Side-chain changes in a minibinder for a VapC45 PIN like domain-containing protein

The starting design is a helical minibinder of 92 residues that lays its first two helices against a mostly helical patch of its target, a VapC45 PIN like domain-containing protein. All structures and outcomes here are computed predictions, untested by experiment.

Target sequence, possibly one domain of the protein: MTELRFFSDRSLGDHEVPKALRAAGWQVVSMRERYGSVTAQALADIDWIRDASGEGEVLLTGDKAIAKRPLEARAVVAATARVFALGRNQLTGTQKVQRLLDHEKAIFRRASTQAGPYVVSISERGLETLKLFS

Starting binder sequence: NNRTPGEEREIRRDRADAVKYIRNMYGTKESLNAAILVFFHAISRDGVIGNFDPDKLRELRRLFGLGSRLTPAQYQRAYDLLMELVSVYDAQ

In silico complex, binder last:
């Protein structure tokens, strides 16, 4: 098996983004699917970062500020996490999907060839590795 | 073709998944736009863009570009066009 597996967090929503990515051929589990609705609402970012990375999953989030917040950035380092983040711009679900699919080849190449820890920001223009809080 | 039998099975599975997703879209502009996006991604990924009427692809792209500005008539045209093209894709 050589295909990447992804975990999409609650900031990407429970339905349209993970379902469209899956329809485009990505292996994706959403936070709601993994934890159920109640737990997914309450779970701290540090916990799903640890858990999903421990399953070998690449993390998708709509919150690039993870790289700047001390607890979350340390969790990324501790879990050797591979994180791809959209900005906090007011993107619709379709726009989030489009952003991820437009950079699909770059995302898959980075995640399959580069071990964590990292947080990579995905903008319209491309991928940018963010400085992790230290 | 240079594909292994395993690669051919994966392509057919991905096509079936895309077709199912598109055919099960909700009746909203957001769902339609996501379905159109998945369609264009699928035909590009499979290398089969040339199997489609270029005028119909161009029209669907134009309608996708309208996004939330689709009128009800434009929505219906985009939906009908998408379902027609998806049937061509499903037959690959």
């Amino acid at each position: 098996m050589t295909e990447l597996r992804f975990f999409s967090d609650r900031s990407l929503g429970d339905h349209e983004v993970p379902k469209a990515l899956r329809a485009a051929g990505w292996q994706v589990v959403s936070m709601r699917e993994r934890y159920g609705s109640v737990t997914a609402q309450a779970l701290a970012d540090i916990d799903w970062i640890r858990d999903a990375s421990g399953e070998g999953e690449v993390l998708l989030t709509g919150d690039k500020a993870i790289a700047k917040r001390p607890l979350e950035a340390r969790a990324v380092v501790a879990a050797t996490a591979r994180v791809f983040a959209l900005g906090r711009n007011q993107l619709t679900g379709t726009q989030k999907v489009q952003r991820l699919l437009d950079h699909e080849k770059a995302i898959f190449r980075r995640a399959s060839t580069q071990a964590g820890p990292y947080v990579v920001s995905i903008s319209e223009r491309g991928l940018e590795t963010l400085k992790l809080f230290s | 073709n240079n594909r292994t039998p395993g690669e051919e099975r994966e392509i057919r599975r991905d096509r079936a998944d895309a077709v199912k997703y598109i055919r099960n879209m909700y009746g909203t502009k957001e769902s339609l736009n996501a379905a159109i996006l998945v369609f264009f991604h699928a035909i590009s990924r499979d290398g089969v863009i040339g199997n489609f009427d270029p005028d119909k692809l161009r029209e669907l792209r134009r309608l996708f570009g309208l996004g939330s500005r689709l009128t009800p008539a434009q929505y219906q045209r985009a939906y009908d066009l998408l379902m027609e093209l998806v049937s061509v894709y499903d037959a690959q």

From the binder's first helix, Y21 rests against target K19, A20 and A23. Along its second helix, E30 hydrogen-bonds to target G93 and T94 while lying near the like charge of target E16, L37 meets target V97 and Q98, and V38 covers target A20 and A23. Further on, binder H41 lies against target A24 and L101 and hydrogen-bonds to target E104, and binder R45 bonds to the backbone of target A24. Every mutated position below belongs to the binder.

Trial 1 changes S to A at position 31, a second-helix site with no lasting contact with the target. The variant ranks far worse than the start. It cannot be placed reliably on the target, and the contacts do not explain why removing this hydroxyl costs so much.

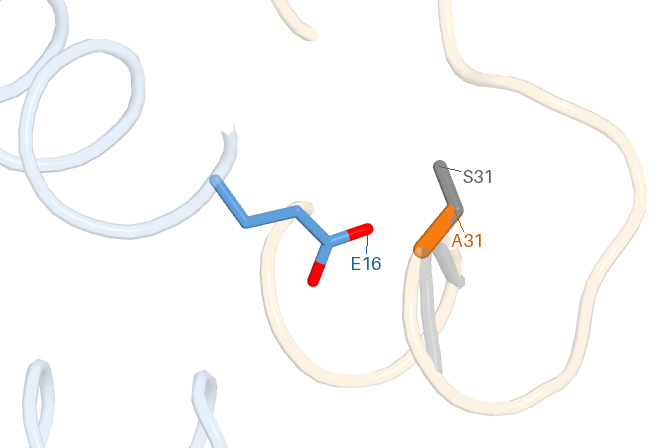
S to A at position 31 near target E16, overlaid on the earlier pose, with the old side chain gray, the new one orange and target residues blue. Dashes in these pictures mark polar contacts in a single prediction; the text counts only contacts that most of the models share.

Trial 2 combines A to L at position 18 with H to Q at position 41. The alanine only grazes target A23, while the histidine engages target A24, L101 and E104. The predicted loss is large, and no dependable binding pose emerges. Glutamine can form hydrogen bonds but lacks histidine's flat ring, which may matter here, although the leucine could also be responsible.

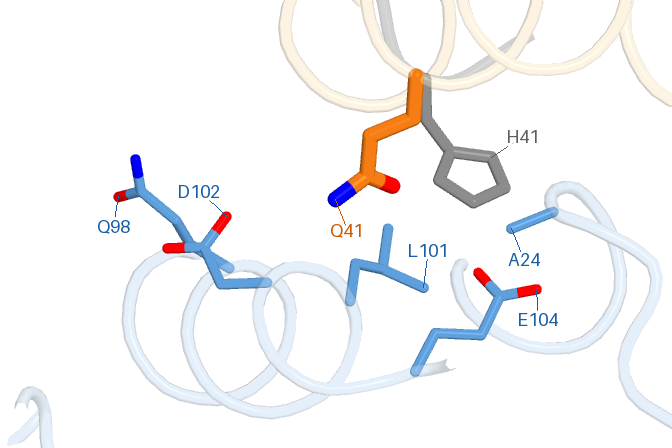
H to Q at position 41, overlaid on the earlier pose, near target A24, L101 and E104.

Trial 3 makes L to Y at position 37, which faces target V97 and Q98, and V to L at position 38, over target A20 and A23. The pair ranks worse than the start. Its placement is uncertain, but both side chains grow, so crowding is a plausible cause.

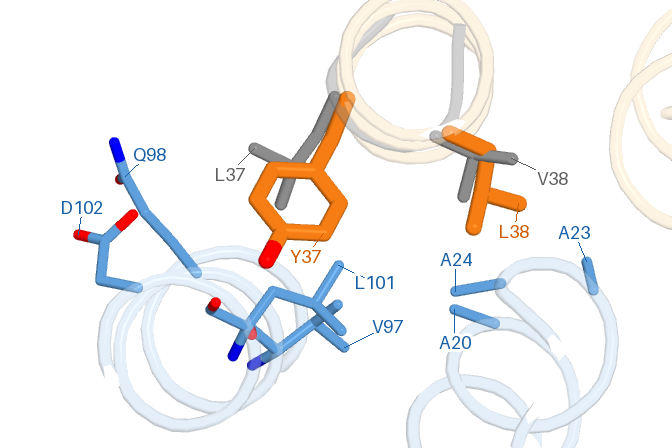
L to Y at position 37 and V to L at position 38, overlaid on the earlier pose, near target A20, A23, V97 and Q98.

Trial 4 pairs N to Y at position 33, which just brushes target T94, with V to L at position 38, again over target A20 and A23. The predicted effect is strongly negative, with no settled pose. Suspicion falls on the leucine shared with the previous trial, though it is never tested alone.

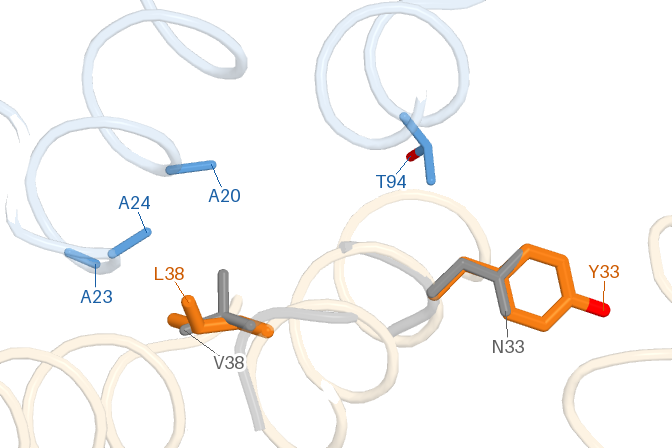
V to L at position 38 and N to Y at position 33, with target A20, A23, A24 and T94.

Trial 5 changes A to I at position 34, where the alanine on the second helix scarcely reaches target T94. The modelled interface improves greatly. The isoleucine fits against target E16, T94 and V97, and binder L37 and third-helix F64 now also meet target T94, although the backbone of binder E30 loses its bond to that residue. The larger nonpolar side chain probably fills space that alanine leaves empty. This variant becomes the best design so far, and the next trials build on it.

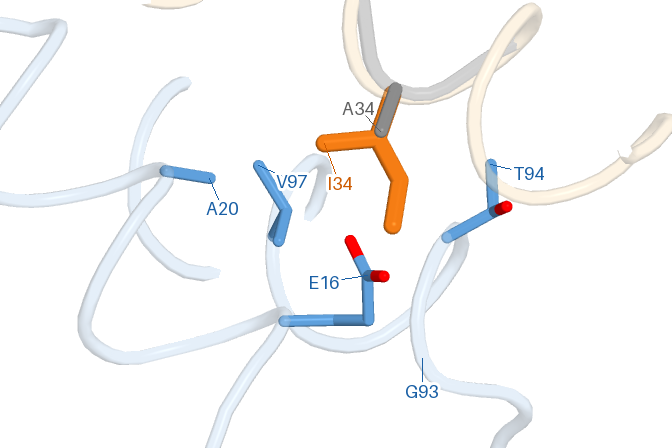
A to I at position 34, with target E16, A20, G93, T94 and V97.

Trial 6 introduces D to Y at position 14 and A to Y at position 18. Both original first-helix residues skim target A23, and the aspartate also skims target G25. The result ranks worse than the best design so far. Binder Y14 leans on target G25 and binder Y18 forms a backbone hydrogen bond with target A23, but binder Y21 and V38 leave target A20, and binder I34 trades target V97 for A20. Gains at the edge may come at the expense of the central fit.

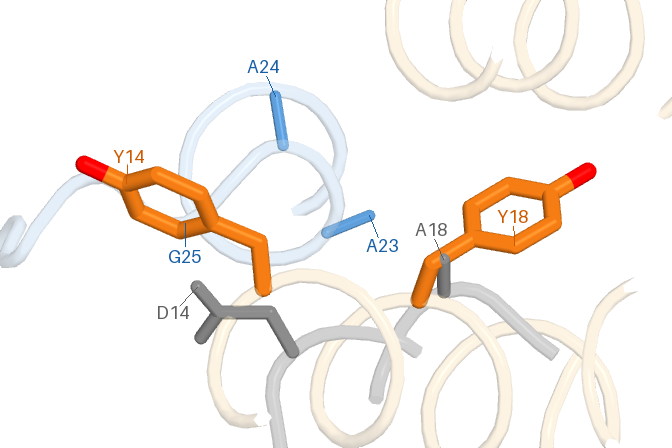
D to Y at position 14 and A to Y at position 18, with target A23, A24 and G25.

Trial 7 makes Y to A at position 21, whose ring spans target K19, A20 and A23, and N to E at position 33, at the fringe of target T94. Together they are expected to reduce affinity. The alanine reaches only target A23. The glutamate hydrogen-bonds to target T94 and binder M25 meets target K19, but these additions apparently cannot replace the ring's broad coverage.

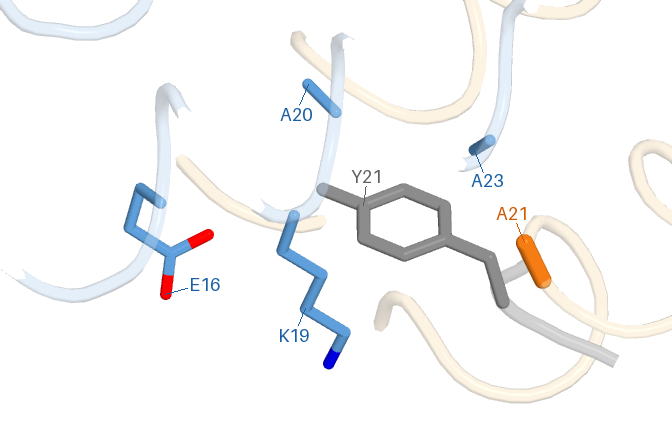
Y to A at position 21, with target E16, K19, A20 and A23.

Trial 8 changes Y to Q at position 21, over target K19, A20 and A23, and F to Q at position 64, against target T94 and Q98. The modelled interface deteriorates sharply. Binder Q21 keeps only target A23, binder Q64 hardly reaches its former partners, and binder H41 slips off target A24. Flexible polar side chains seem poor substitutes for the aromatic rings, though the cost cannot be divided between them.

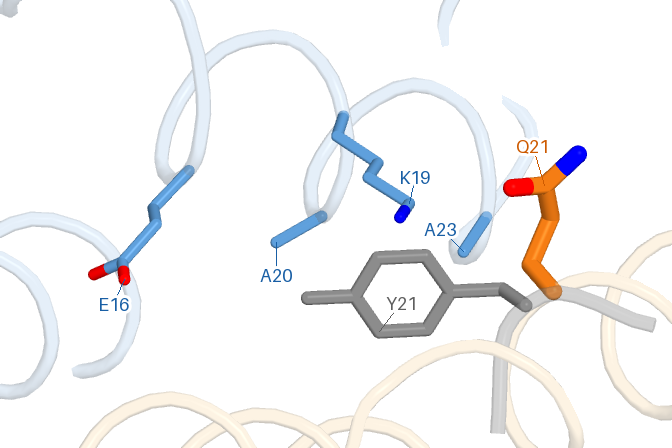
Y to Q at position 21, with target E16, K19, A20 and A23.

Trial 9 is a single mutation, E to I at position 30, where the glutamate hydrogen-bonds to the backbone of target G93 and T94. A large predicted loss follows. The isoleucine finds no stable contact, and a new bond from binder S31 to target E16 does not compensate. The likely reason is that a hydrocarbon side chain cannot accept the hydrogen bonds and offers no packing here in exchange.

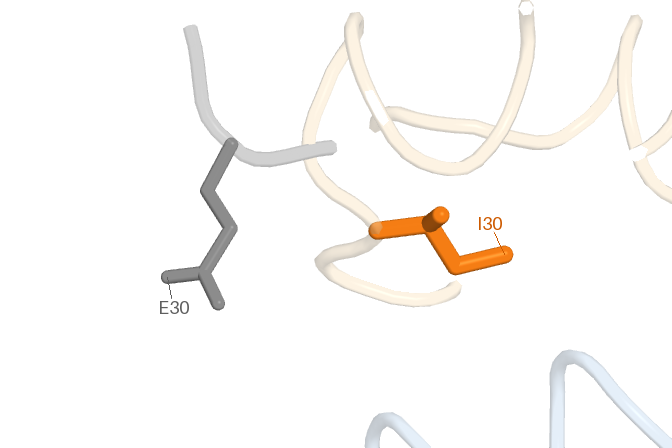
E to I at position 30, with the old binder overlaid on the new pose and no target residue near enough to draw.

Trial 10 joins N to Q at position 33, lightly touching target T94, with H to R at position 41, set against target A24, L101 and E104. This variant ranks far worse and has no trustworthy pose. Arginine might seem a natural partner for the acidic target E104, but, as in trial 2, histidine's compact ring may be what fits. The accompanying mutation leaves that unproven.

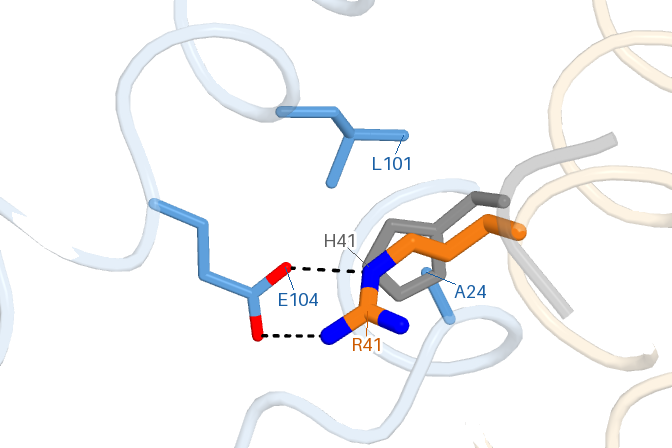
H to R at position 41, with target A24, L101 and E104.

Trial 11 makes Y to D at position 21, covering target K19, A20 and A23, and I to Q at position 34, contacting target E16, T94 and V97. The predicted effect is strongly negative. No reliable pose remains to inspect, but putting polar groups on two largely nonpolar patches probably removes important packing.

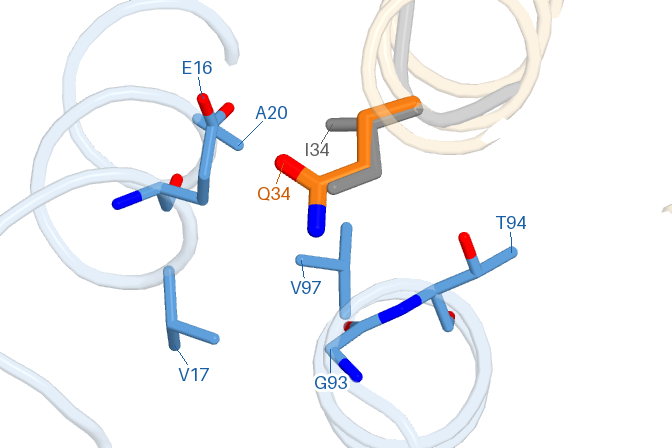
I to Q at position 34, overlaid on the earlier pose, near target E16, T94 and V97.

Trial 12 combines D to W at position 14, at the margin of target A23 and G25, with E to Y at position 30, bonded to the backbone of target G93 and T94. The modelled interface deteriorates. The tryptophan stays marginal, the tyrosine lies against target E16 and G93, and binder I34 loses target V97. The new ring's packing seems insufficient to repay the lost interactions.

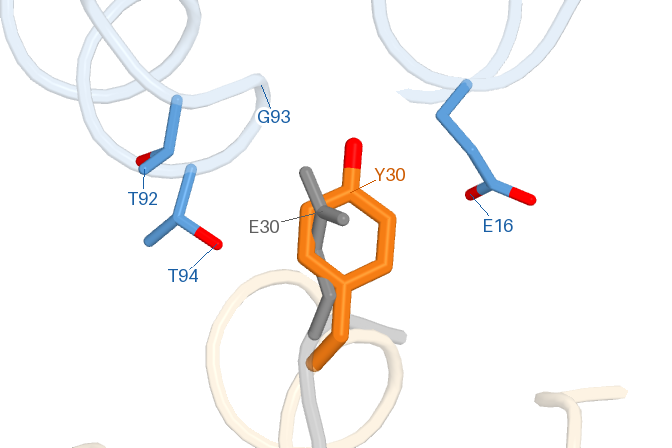
E to Y at position 30, with target E16, T92, G93 and T94.

Trial 13 changes I to Y at position 34, against target E16, T94 and V97, and L to V at position 37, against target T94, V97 and Q98. The outcome is a predicted gain. The tyrosine keeps the isoleucine's partners and adds target V17, A20 and G93, while the valine retains only target Q98. Binder N33 settles onto target T94, and binder E30 loses its bonds to the target backbone, so those are dispensable in this setting. The ring probably bridges the target helices more fully, perhaps helped by a smaller neighbor one turn away. Both mutations carry forward in the new best design so far.

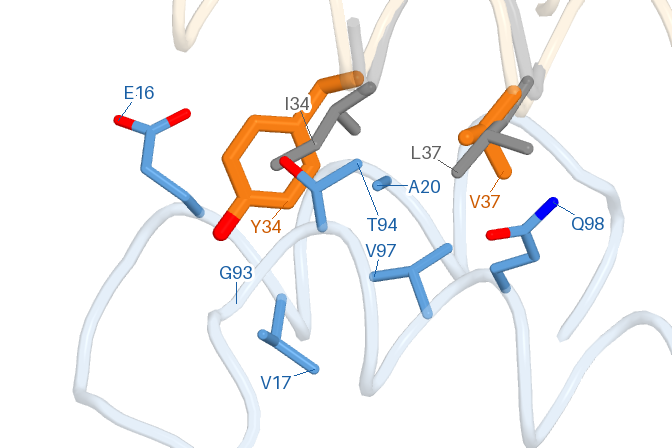
I to Y at position 34 and L to V at position 37, with target E16, V17, A20, G93, T94, V97 and Q98.

Trial 14 makes E to Y at position 10, which grazes target M1, and Y to W at position 34, nestled among target E16, V17, A20, G93, T94 and V97. The pair is expected to reduce affinity greatly. Binder Y10 rests on target M1, the tryptophan keeps the same partners, and binder H41 loses its packing against target E104. These contacts explain little, though the bulkier ring may fit less comfortably.

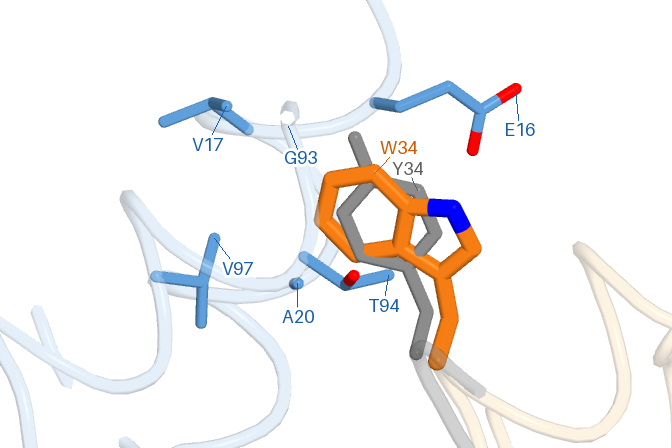
Y to W at position 34, with target E16, V17, A20, G93, T94 and V97.

Trial 15 starts from those same contacts, with E to L at position 10 and Y to H at position 34. It ranks far worse. The leucine has no consistent partner, and the histidine hydrogen-bonds to target T94 but gives up target V17, A20 and V97. A smaller, more polar ring probably covers this nonpolar surface too poorly, although position 10 may contribute.

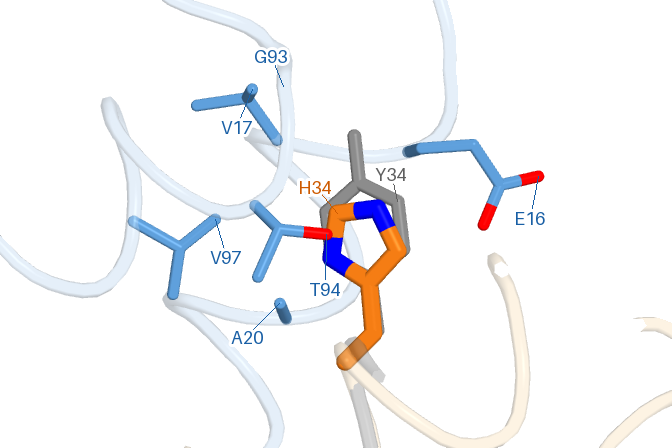
Y to H at position 34, with target E16, V17, A20, G93, T94 and V97.

Trial 16 introduces D to P at position 14, just within reach of target A23 and G25, and N to L at position 33, resting on target T94. The ranking is essentially unchanged, so neither mutation is kept. The proline only brushes target A23 and the leucine takes over the asparagine's contact, suggesting some tolerance at both sites.

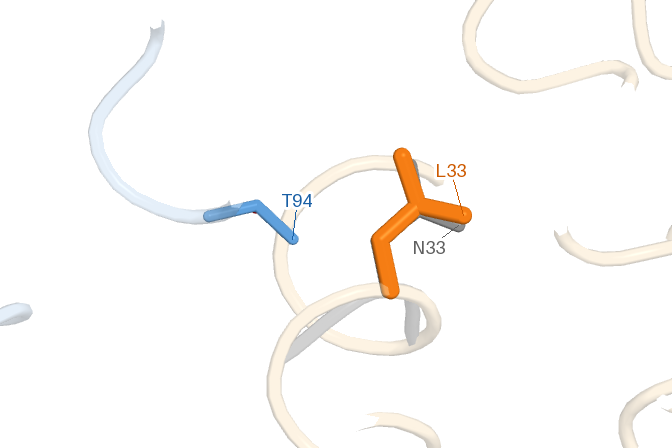
N to L at position 33, with target T94.

Trial 17 changes D to K at position 14 and D to L at position 17. Both aspartates make glancing contact with target A23, and the first also with target G25. The predicted effect is positive, and both mutations are kept. The leucine sits against target A23 while the lysine remains peripheral. Binder A18 gains a backbone hydrogen bond with target A23, and binder H41 loses contact with target A24. Leucine plausibly suits an alanine's methyl group better than aspartate does, but the change in charge could also help.

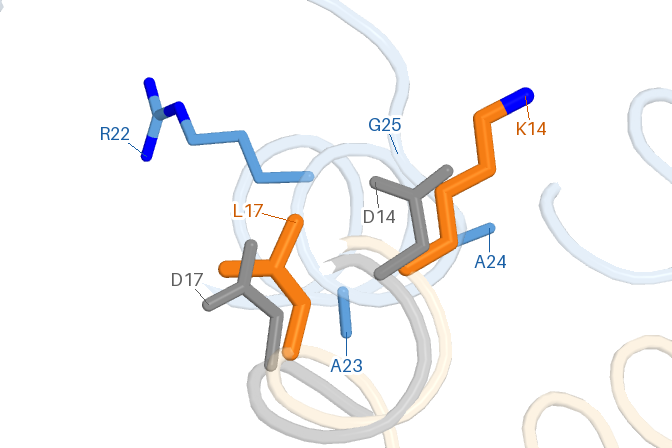
D to K at position 14 and D to L at position 17, with target R22, A23, A24 and G25.

The best design overall comes from trial 17. It differs from the start by K14, L17, Y34 and V37, ranks far better, and has a confidently predicted interface.

Final binder sequence: NNRTPGEEREIRRKRALAVKYIRNMYGTKESLNYAIVVFFHAISRDGVIGNFDPDKLRELRRLFGLGSRLTPAQYQRAYDLLMELVSVYDAQ

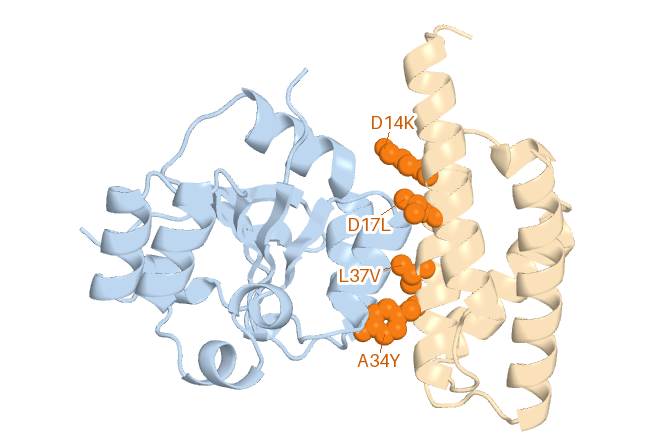
The whole final complex, with the target pale blue, the binder pale orange and side chains that differ from the start as orange spheres.

Against this target, the predictions favor close, largely nonpolar packing centered on binder position 34, between target E16 and A20 on one side and G93, T94 and V97 on the other. Isoleucine there gives the only gain traced to a single mutation, and tyrosine paired with valine at position 37 ranks better still. Around target A20 and A23, the favored binder has an aromatic ring at position 21, a compact valine at 38 and leucine at 17, the last accompanied by lysine at 14. It also keeps F64 against target T94, H41 bonded to target E104, and R45, which is never varied, bonded to the backbone of target A24.

The predictions argue for retaining binder S31 and E30, even though the final contacts do not show why. They disfavor variants with glutamine, histidine or tryptophan at position 34, small or polar replacements at 21, glutamine or arginine at 41, and leucine at 38, though all of that evidence comes from paired mutations. Variants with large aromatics at peripheral positions 10, 14 and 18 also rank worse, so added contact at the rim appears worthwhile only when the central fit is preserved.